The surface that this antibody Fv covered on ribonuclease H from Medicago truncatula combined a partly charged helical face, a largely hydrophobic stretch near the C-terminus and the edge of the N-terminal segment. All structures and outcomes described here were computed, and none was measured.

Target sequence: MMCLSNDTWSLTRLSFYIQNSADTIKSSFQNSSATPHDRMVRWNSNNHLCHILNVDGSCSGIPTRAGYGGIIRNSAGLYLSCFSGFIADSTDILLAELTAIHRGFSIASDMGVNEMACYSDSLLSINLITGQASKYHAYAVLIQDIKDLLSSHNFSIQHCLREGNQCADFMAKFGASSNNVCFIHPSPPQDLHVLLRNDAIGTCFPRA

Starting design: VH: QVQLQQSGAELVKPGASVKLSCKASGYTFTWFIMNWVRQRPEQGLEWIGWIDPLLGQTQYNEKFKGKATLTTDTSSSTAYMQLSRLTSEDSAVYFCARSLDPTVPTYWGQGTLVTVSA VL: DIVMTQSPATLSVTPGDRVSLSCRASQSDDDGFHWYQQKSHESPRLLIKYAYQSESGIPSRFSGSGSGSDFTLSINSVEPEDVGVYYCQNYEDNPITFGAGTKLELK

This is the structural model for those sequences.
């Protein structure tokens, strides 16, 4: 059992961490040898001096359920944590997207992260958070909480393309299919592993 | 510093209701979920339920549905639990406990003793 | 509901002993268990989460281990301040259940 902080890790968590670290280090040395044009997209690990948060909301399933999720990586792009949650009593995708941002900021703050770039594929959410919209918005309290988190930390929020946000999309769908309103995963779900590996090795995807 | 200050001890008669409070300080109340847990004398811990102050969602242990009602007041950073139709079996210490993941009650209040006596 | 069985019910120890407290769930849990310490007249204190992860500020003599439905809290050198009741908790989302506790006491 390896202890990288004050914690003892399960064999499964340790195994994943070692593999993900190796993949990330290898990708750093091979670095975007894929030469994408505007039509190819990948998860962007190369532009950060801080922690990286990717978030997404989802309304999926039969019957439709809303969920949110995200993933936190360090400035080197190494996996640190992932989270997901179910949203009861609503199937509004905007609420799911905003909740994903709020939970991600709250979790990062609780981890002691003071500097982080958050990526969302919801332009509407980003505009509401960064803009001066004068309307009396239904989610005004949630939006203000997010603004307060931004102003009390060195956090930022930026847009990413959906195709480069696949880990967060998976976590949002996982949340929508679950009953937990906020689950911080002790190790990543098994089906997430391939998506994390794709991000770490710089896999590119066509734009839809 | 995170603090959860719970209301003082209650002495009540069978059939009454009480409303217990848990005032949070040292953190932003809506960022975290609040659990409630009961401990009866010489017995272990029983999960009652949780409430999400951000979204207003609740989850209850089936055993406590109809007995406990969880609410919050975000303007005062206070969580509440109302216990109804009290019997002597409800005499216990009641804890609030903050968490991000509601399945991991992390920071606990000092507890409120409720005594139900004829 | 998942039943959490803790053993032994009471453990009498001498300071410096290595001790192990056992917790078995009636169903397998992929993510493990949480462990709490409750000293006399105090609130429970989270020691170990997700079977293995020590909470901030917890002495290194406490460690968690196990998998499936069987989990162990170990104290590698008991100190007098460790007297109290230790509870395990399942990770299932409804209902959350706790074991009946193991009382740790000095001889």
């Amino acid at each position: 059992m390896m202890c990288l902080s004050n914690d003892t890790w399960s064999l499964t968590r340790l195994s994943f961490y070692i593999q993900n670290s190796a993949d990330t280090i290898k990708s750093s040395f091979q670095n975007s040898s894929a030469t994408p044009h505007d039509r190819m997209v990948r998860w962007n690990s190369n532009n950060h001096l801080c922690h990286i948060l990717n978030v997404d909301g989802s309304c999926s399933g039969i019957p439709t359920r809303a969920g949110y999720g995200g993933i936190i990586r360090n400035s080197a792009g190494l996996y640190l944590s992932c989270f997901s949650g179910f949203i009861a009593d609503s199937t509004d995708i905007l609420l799911a997207e905003l909740t994903a941002i709020h939970r991600g900021f709250s979790i990062a703050s609780d981890m002691g992260v003071n500097e982080m770039a958050c990526y969302s594929d919801s332009l509407l959410s980003i505009n509401l958070i960064t803009g001066q919209a004068s309307k009396y918005h239904a989610y005004a309290v949630l939006i203000q909480d997010i603004k307060d988190l931004l102003s009390s930390h060195n956090f930022s929020i930026q847009h990413c393309l959906r195709e480069g946000n696949q880990c967060a999309d998976f976590m949002a769908k996982f949340g929508a299919s679950s009953n937990n309103v906020c689950f911080i995963h002790p190790s990543p779900p098994q089906d997430l592993h391939v998506l994390l590996r794709n991000d770490a090795i710089g896999t590119c995807f066509p734009r839809a | 510093q995170v603090q959860l200050q719970q209301s003082g001890a209650e002495l009540v008669k069978p059939g009454a209701s009480v409303k217990l409070s848990c005032k949070a300080s040292g953190y932003t109340f809506t960022w975290f979920i609040m659990n409630w847990v009961r401990q009866r004398p010489e017995q272990g811990l029983e999960w009652i339920g949780w409430i999400d102050p951000l979204l207003g969602q609740t989850q209850y242990n089936e055993k406590f549905k109809g007995k406990a009602t969880l609410t919050t007041d975000t303007s005062s950073s206070t969580a509440y639990m109302q216990l109804s139709r009290l019997t002597s079996e409800d005499s216990a210490v009641y804890f609030c406990a903050r968490s991000l993941d509601p399945t991991v009650p992390t920071y606990w209040g000092q507890g409120t003793l409720v005594t139900v006596s004829a | 509901d998942i039943v959490m069985t803790q053993s032994p019910a009471t453990l009498s120890v001498t300071p410096g002993d290595r001790v192990s407290l056992s917790c078995r769930a009636s169903q397998s849990d992929d993510d493990g268990f949480h462990w709490y310490q409750q000293k006399s007249h105090e609130s429970p204190r989270l020691l170990i989460k997700y079977a293995y992860q020590s909470e901030s500020g917890i002495p290194s003599r406490f460690s968690g281990s196990g998998s499936g439905s069987d989990f162990t809290l170990s104290i590698n050198s008991v100190e007098p301040e460790d007297v109290g009741v230790y509870y395990c908790q399942n990770y299932e989302d409804n209902p959350i259940t706790f074991g009946a506790g193991t009382k740790l006491e000095l001889k």

Residues are numbered sequentially along each chain, with binder residues marked VH or VL and target residues left unprefixed. At the start, VH CDR-H1 and CDR-H2 lay against the helices around R103 and D145, and CDR-H3 reached from I107 to C182, F183 and I184. VL touched F183, P186 and the N-terminal segment. Each variant was compared with its parent, the best design up to that point.

VL Y50R, in CDR-L2, left predicted affinity about the same. Arginine reproduced the tyrosine's hydrogen bond to the I184 backbone and its contact with P186, so the ring appeared dispensable. Nearby VL Y52 lost its hold on T8 and W9 at no evident net cost. The tyrosine was kept.

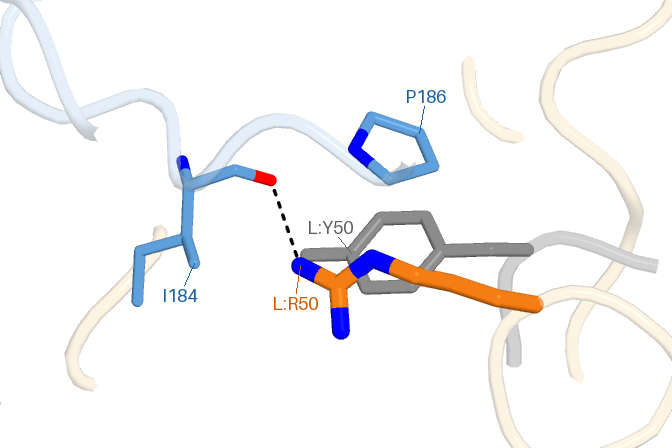
VL Y50R beside I184 and P186, with the old side chain gray, the new one orange and target residues blue. Dashes in these pictures mark polar contacts in a single prediction; a bond that most other predictions lack is treated as absent in the text.

With VH D52A, in CDR-H2, predicted binding was far weaker. The aspartate had formed a salt bridge with R103, and the variant could not be placed reliably on the target. Alanine offers no counter-charge to that arginine, which probably explained the loss, and the mutation was dropped.

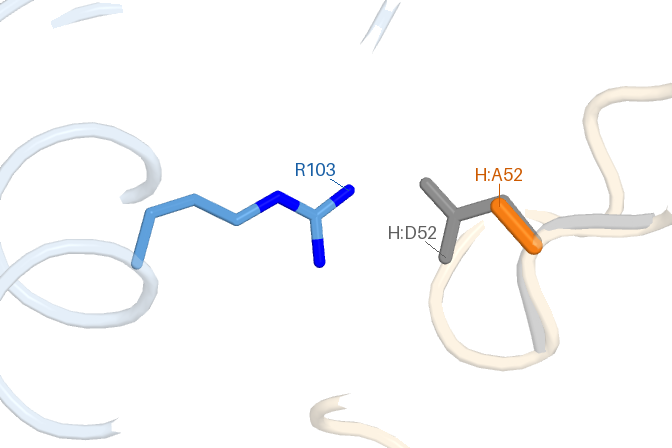
VH D52A near R103, with the variant laid onto the parent's pose.

The CDR-L1 mutation VL D31L made little difference to predicted binding. Leucine kept the contact with P186 and also reached F183, while VL Y52 slipped away from T8 and W9. The extra hydrophobic contact brought no net gain, so the parent stood.

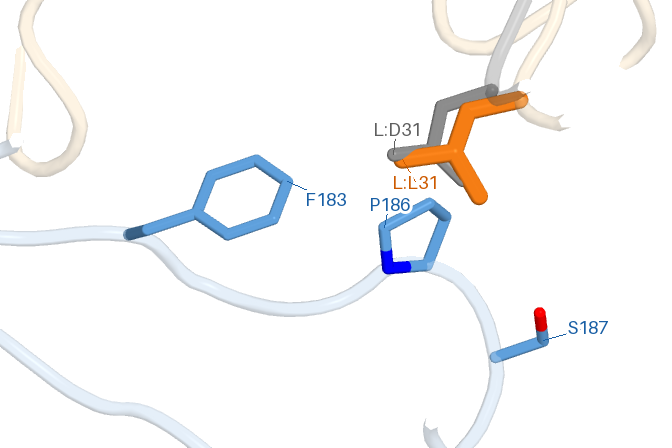
VL D31L with F183, P186 and S187.

VH L55T was strongly disfavored by the calculation and was discarded. This CDR-H2 leucine had only grazed L95, T99 and R103, yet with the shorter, more polar threonine no dependable pose emerged. Such light contacts did not explain so large an effect.

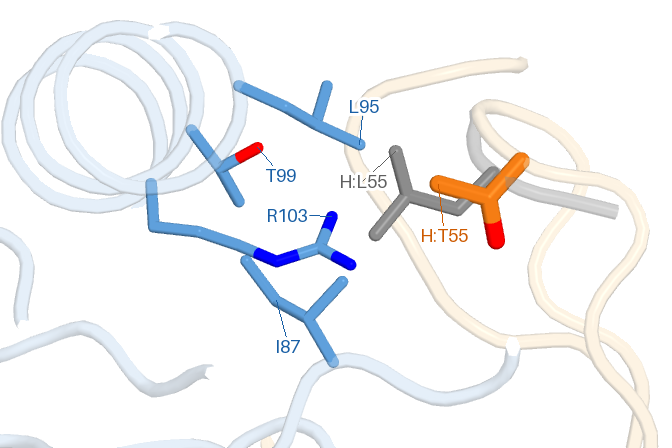
VH L55T near I87, L95, T99 and R103, with the variant laid onto the parent's pose.

Predicted affinity was much lower for VH T30M, in CDR-H1. The threonine had hydrogen-bonded to D145, whereas methionine is longer and has no hydroxyl to offer a carboxylate. Either difference might have mattered, but the variant's position on the target was too uncertain to tell. Threonine stayed.

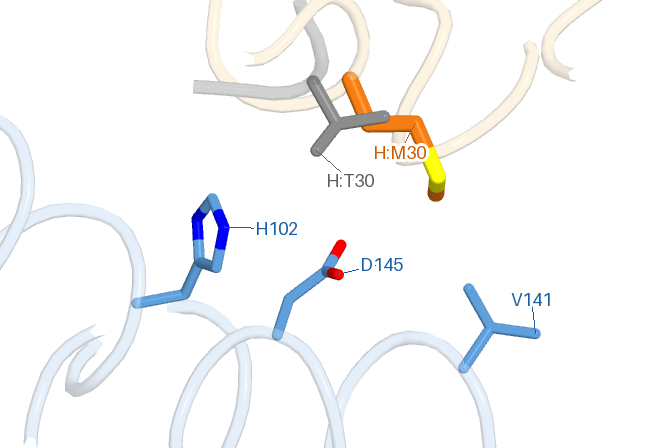
VH T30M with H102, V141 and D145.

VH P102V, in CDR-H3, made predicted binding far stronger and became the new parent. Proline had simply rested against C182. Valine lay against N180 and V181 and formed a backbone-to-backbone hydrogen bond with C182. Unlike proline, valine has a backbone NH to donate and allows a wider range of conformations, which plausibly let the loop pair with this stretch. VH I33 and VH D52 also gained contact with V181, and VH T103 with F183, although VH W31 lost touch with H153.

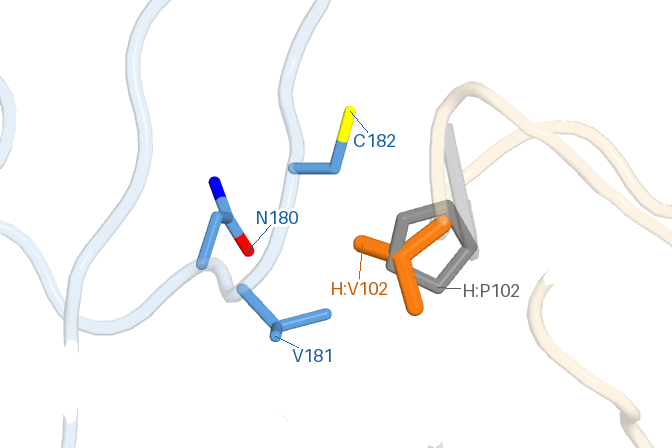
VH P102V alongside N180, V181 and C182.

For VH L100I, in the same loop, predicted affinity was higher, and the mutation was carried forward. Leucine had touched S106, I107, D110 and I184, and isoleucine kept all but D110. Branching closer to the backbone may have suited the hydrophobic spot between I107 and I184, though the contacts alone did not account for the gain.

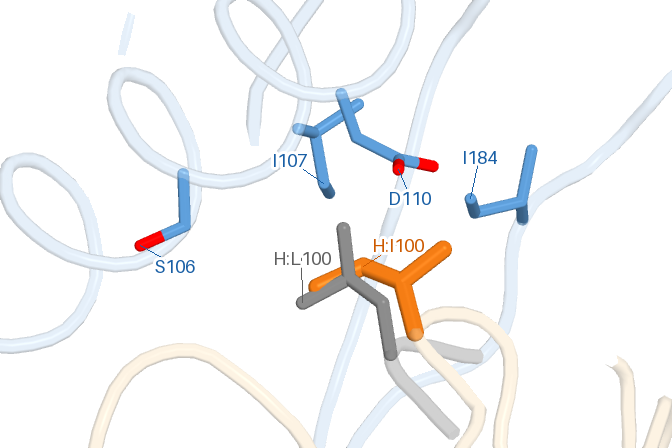
VH L100I among S106, I107, D110 and I184.

The calculation heavily disfavored the neighboring mutation VH D101A. In the parent, the aspartate lay against F183 and I184 and hydrogen-bonded to the I184 backbone, while alanine merely touched I184. Contacts also disappeared between VH I100 and I184, VH V102 and N180, and VH L55 and T99. The carboxylate probably anchored CDR-H3, and it was retained.

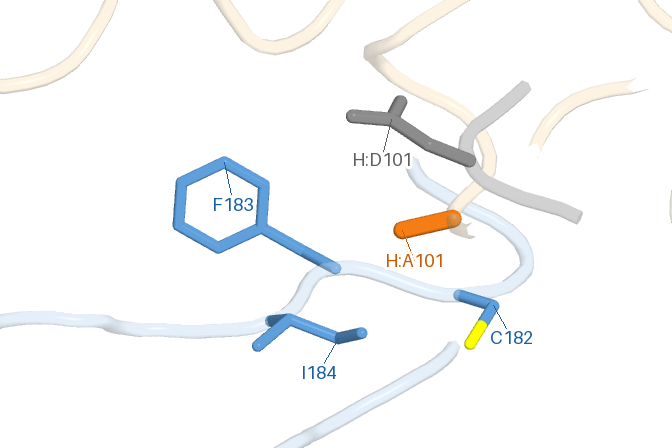
VH D101A with C182, F183 and I184.

VH L55F gave much weaker predicted binding and was set aside. Phenylalanine met T99, as leucine now did in the parent, but VH Q57 lost I87 and VH I100 lost I184. Taken with the threonine result, this suggested a need for leucine's particular shape, since hydrophobicity alone did not suffice.

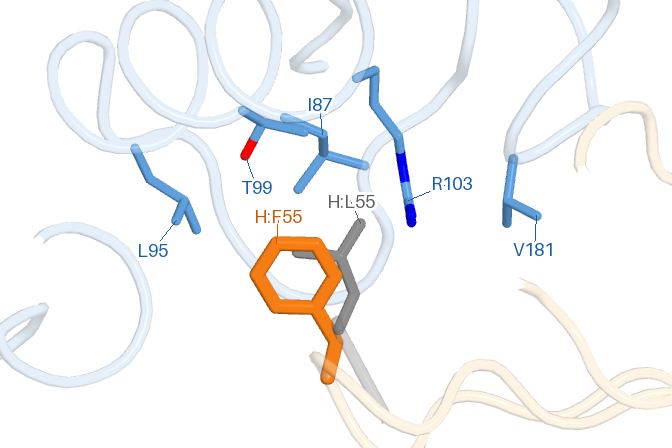
VH L55F with I87, L95, T99, R103 and V181.

VH T30W lowered predicted affinity sharply and was not adopted. Tryptophan still hydrogen-bonded to D145 and also pressed against it, but VH I100 came away from I184. Keeping a hydrogen bond was therefore not enough. Methionine and tryptophan are both larger than threonine, so bulk was a plausible shared problem.

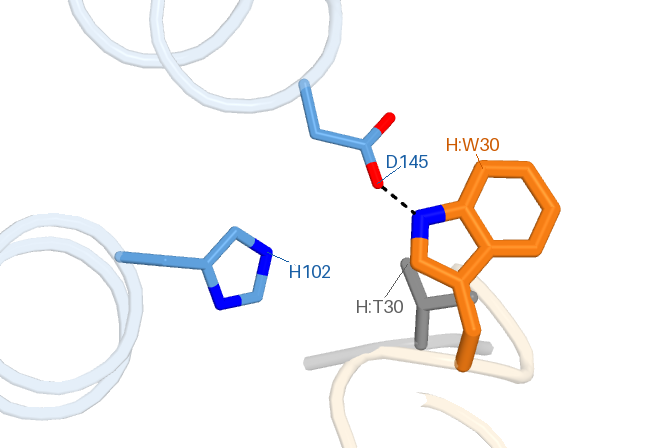
VH T30W beside H102 and D145.

Predicted binding was essentially unchanged by VH V104A, in CDR-H3. Neither side chain made a lasting contact with the target, consistent with a position outside the interface. The parent kept its valine.

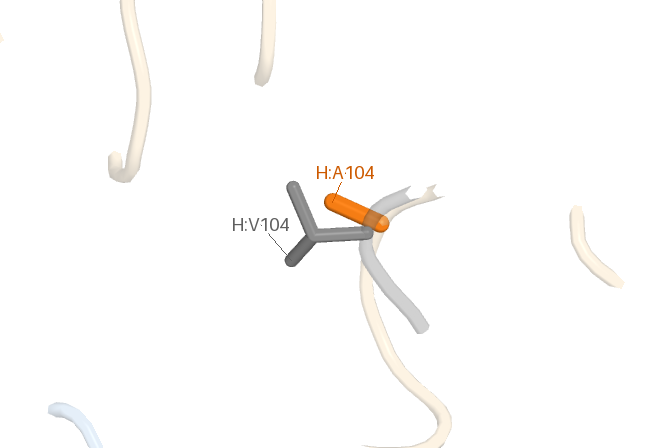
VH V104A, with the old binder laid onto the new pose and no target residue close enough to draw.

VH W31A, in CDR-H1, was favored by the calculation and joined the parent. Tryptophan had spread across H102, S106, L149 and H153, whereas alanine only brushed H102 and S106. Meanwhile VH T30 gained a hydrogen bond to H102. Removing the large ring may have let the loop settle better against the helices, a polar contact outweighing the surface given up.

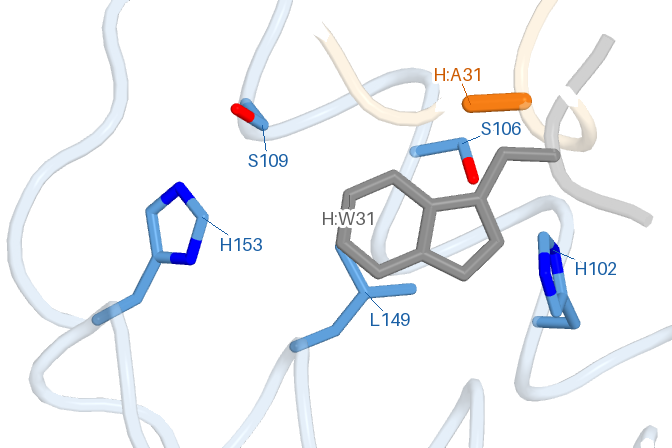
VH W31A with H102, S106, S109, L149 and H153.

With VH R98L, at the base of CDR-H3, predicted affinity was far lower. Neither residue touched the target consistently, so the effect was presumably indirect, as an arginine here often supports the loop's shape. VH V102 gained contact with V181, but VH I100 lost S106, and VH Q57 lost both V181 and its hydrogen bond to the F86 backbone. Arginine was retained.

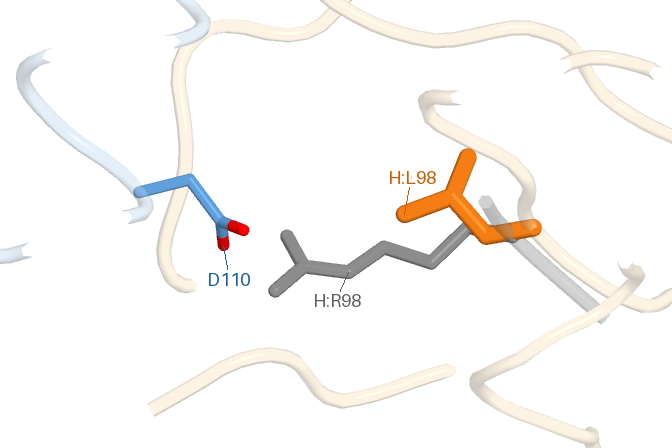
VH R98L near D110.

VL Y52L, in CDR-L2, was neither favored nor disfavored by the calculation. Tyrosine had rested on M1 and T8, while leucine made no persistent contact. This agreed with the earlier variants in which VL Y52 loosened without apparent penalty. The parent was unchanged.

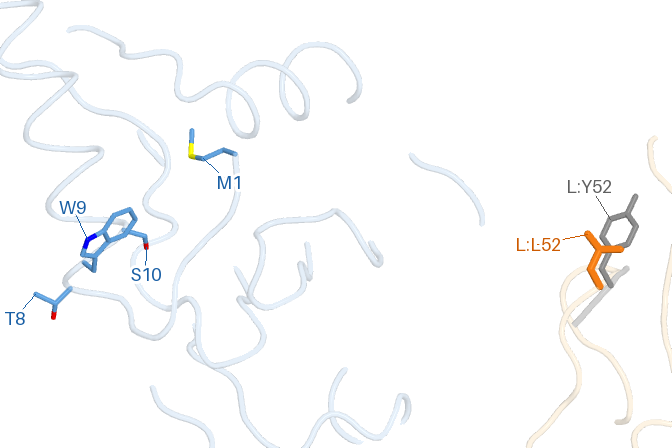
VL Y52L with M1, T8, W9 and S10.

Next door, VL Q53I also left predicted affinity roughly level and was not kept. Glutamine had touched D7, and isoleucine did not engage the target, again suggesting that the N-terminal edge contributed little.

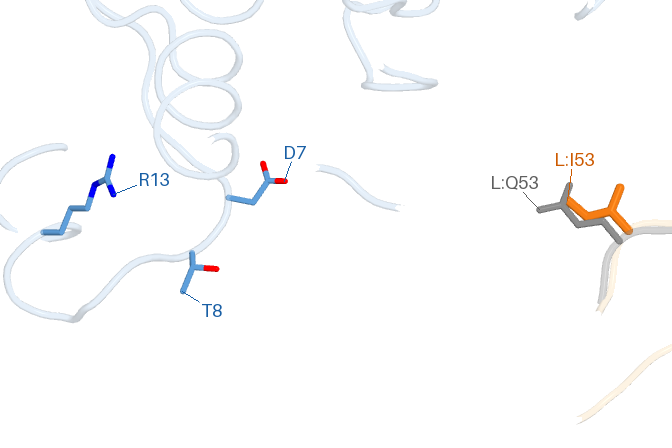
VL Q53I with D7, T8 and R13.

Predicted binding was far weaker with VH L55N, which was rejected. Leucine's contact with T99 gave way to a complex that could not be modelled with confidence. Asparagine is roughly leucine-shaped but polar, so the substitutions here together suggested that both size and nonpolar character mattered.

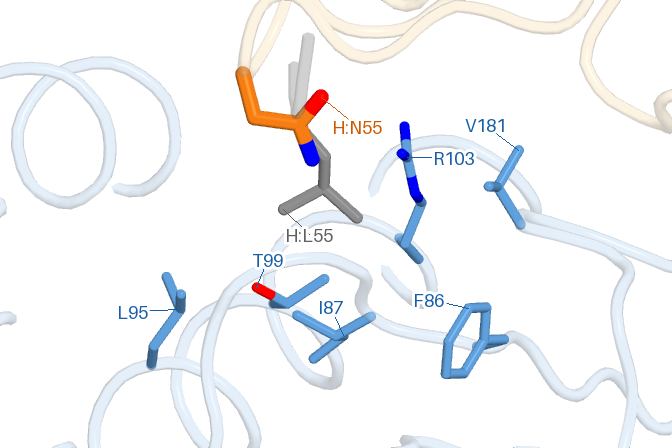
VH L55N near I87, L95, T99 and R103, with the variant laid onto the parent's pose.

The best design carried VH W31A, VH L100I and VH P102V. Its predicted binding was far stronger than that of the starting design, and its interface was modelled with confidence.

Final design: VH: QVQLQQSGAELVKPGASVKLSCKASGYTFTAFIMNWVRQRPEQGLEWIGWIDPLLGQTQYNEKFKGKATLTTDTSSSTAYMQLSRLTSEDSAVYFCARSIDVTVPTYWGQGTLVTVSA VL: DIVMTQSPATLSVTPGDRVSLSCRASQSDDDGFHWYQQKSHESPRLLIKYAYQSESGIPSRFSGSGSGSDFTLSINSVEPEDVGVYYCQNYEDNPITFGAGTKLELK

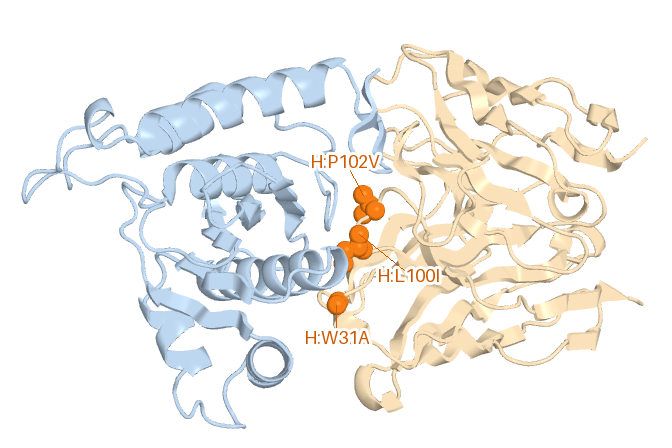
The whole final complex, with the target pale blue, the binder pale orange and side chains that differ from the start as orange spheres.

The predictions favored an interface carried mainly by VH. Along the target's N180 to I184 stretch, they favored valine over proline at VH 102 for backbone pairing with C182, aspartate at VH 101 to hydrogen-bond to I184, and isoleucine at VH 100 between I107 and I184. On the helices, they favored aspartate at VH 52 opposite R103, leucine at VH 55 beside T99, and a small hydrogen-bonding threonine at VH 30 for H102 and D145, with alanine next to it at VH 31. The changes to avoid were added bulk at VH 30, polar or aromatic replacements at VH 55, removal of either aspartate, and loss of VH R98, despite its lack of steady target contact. VH 104 and VL 31, 50, 52 and 53 each tolerated the one substitution tried, with no predicted gain.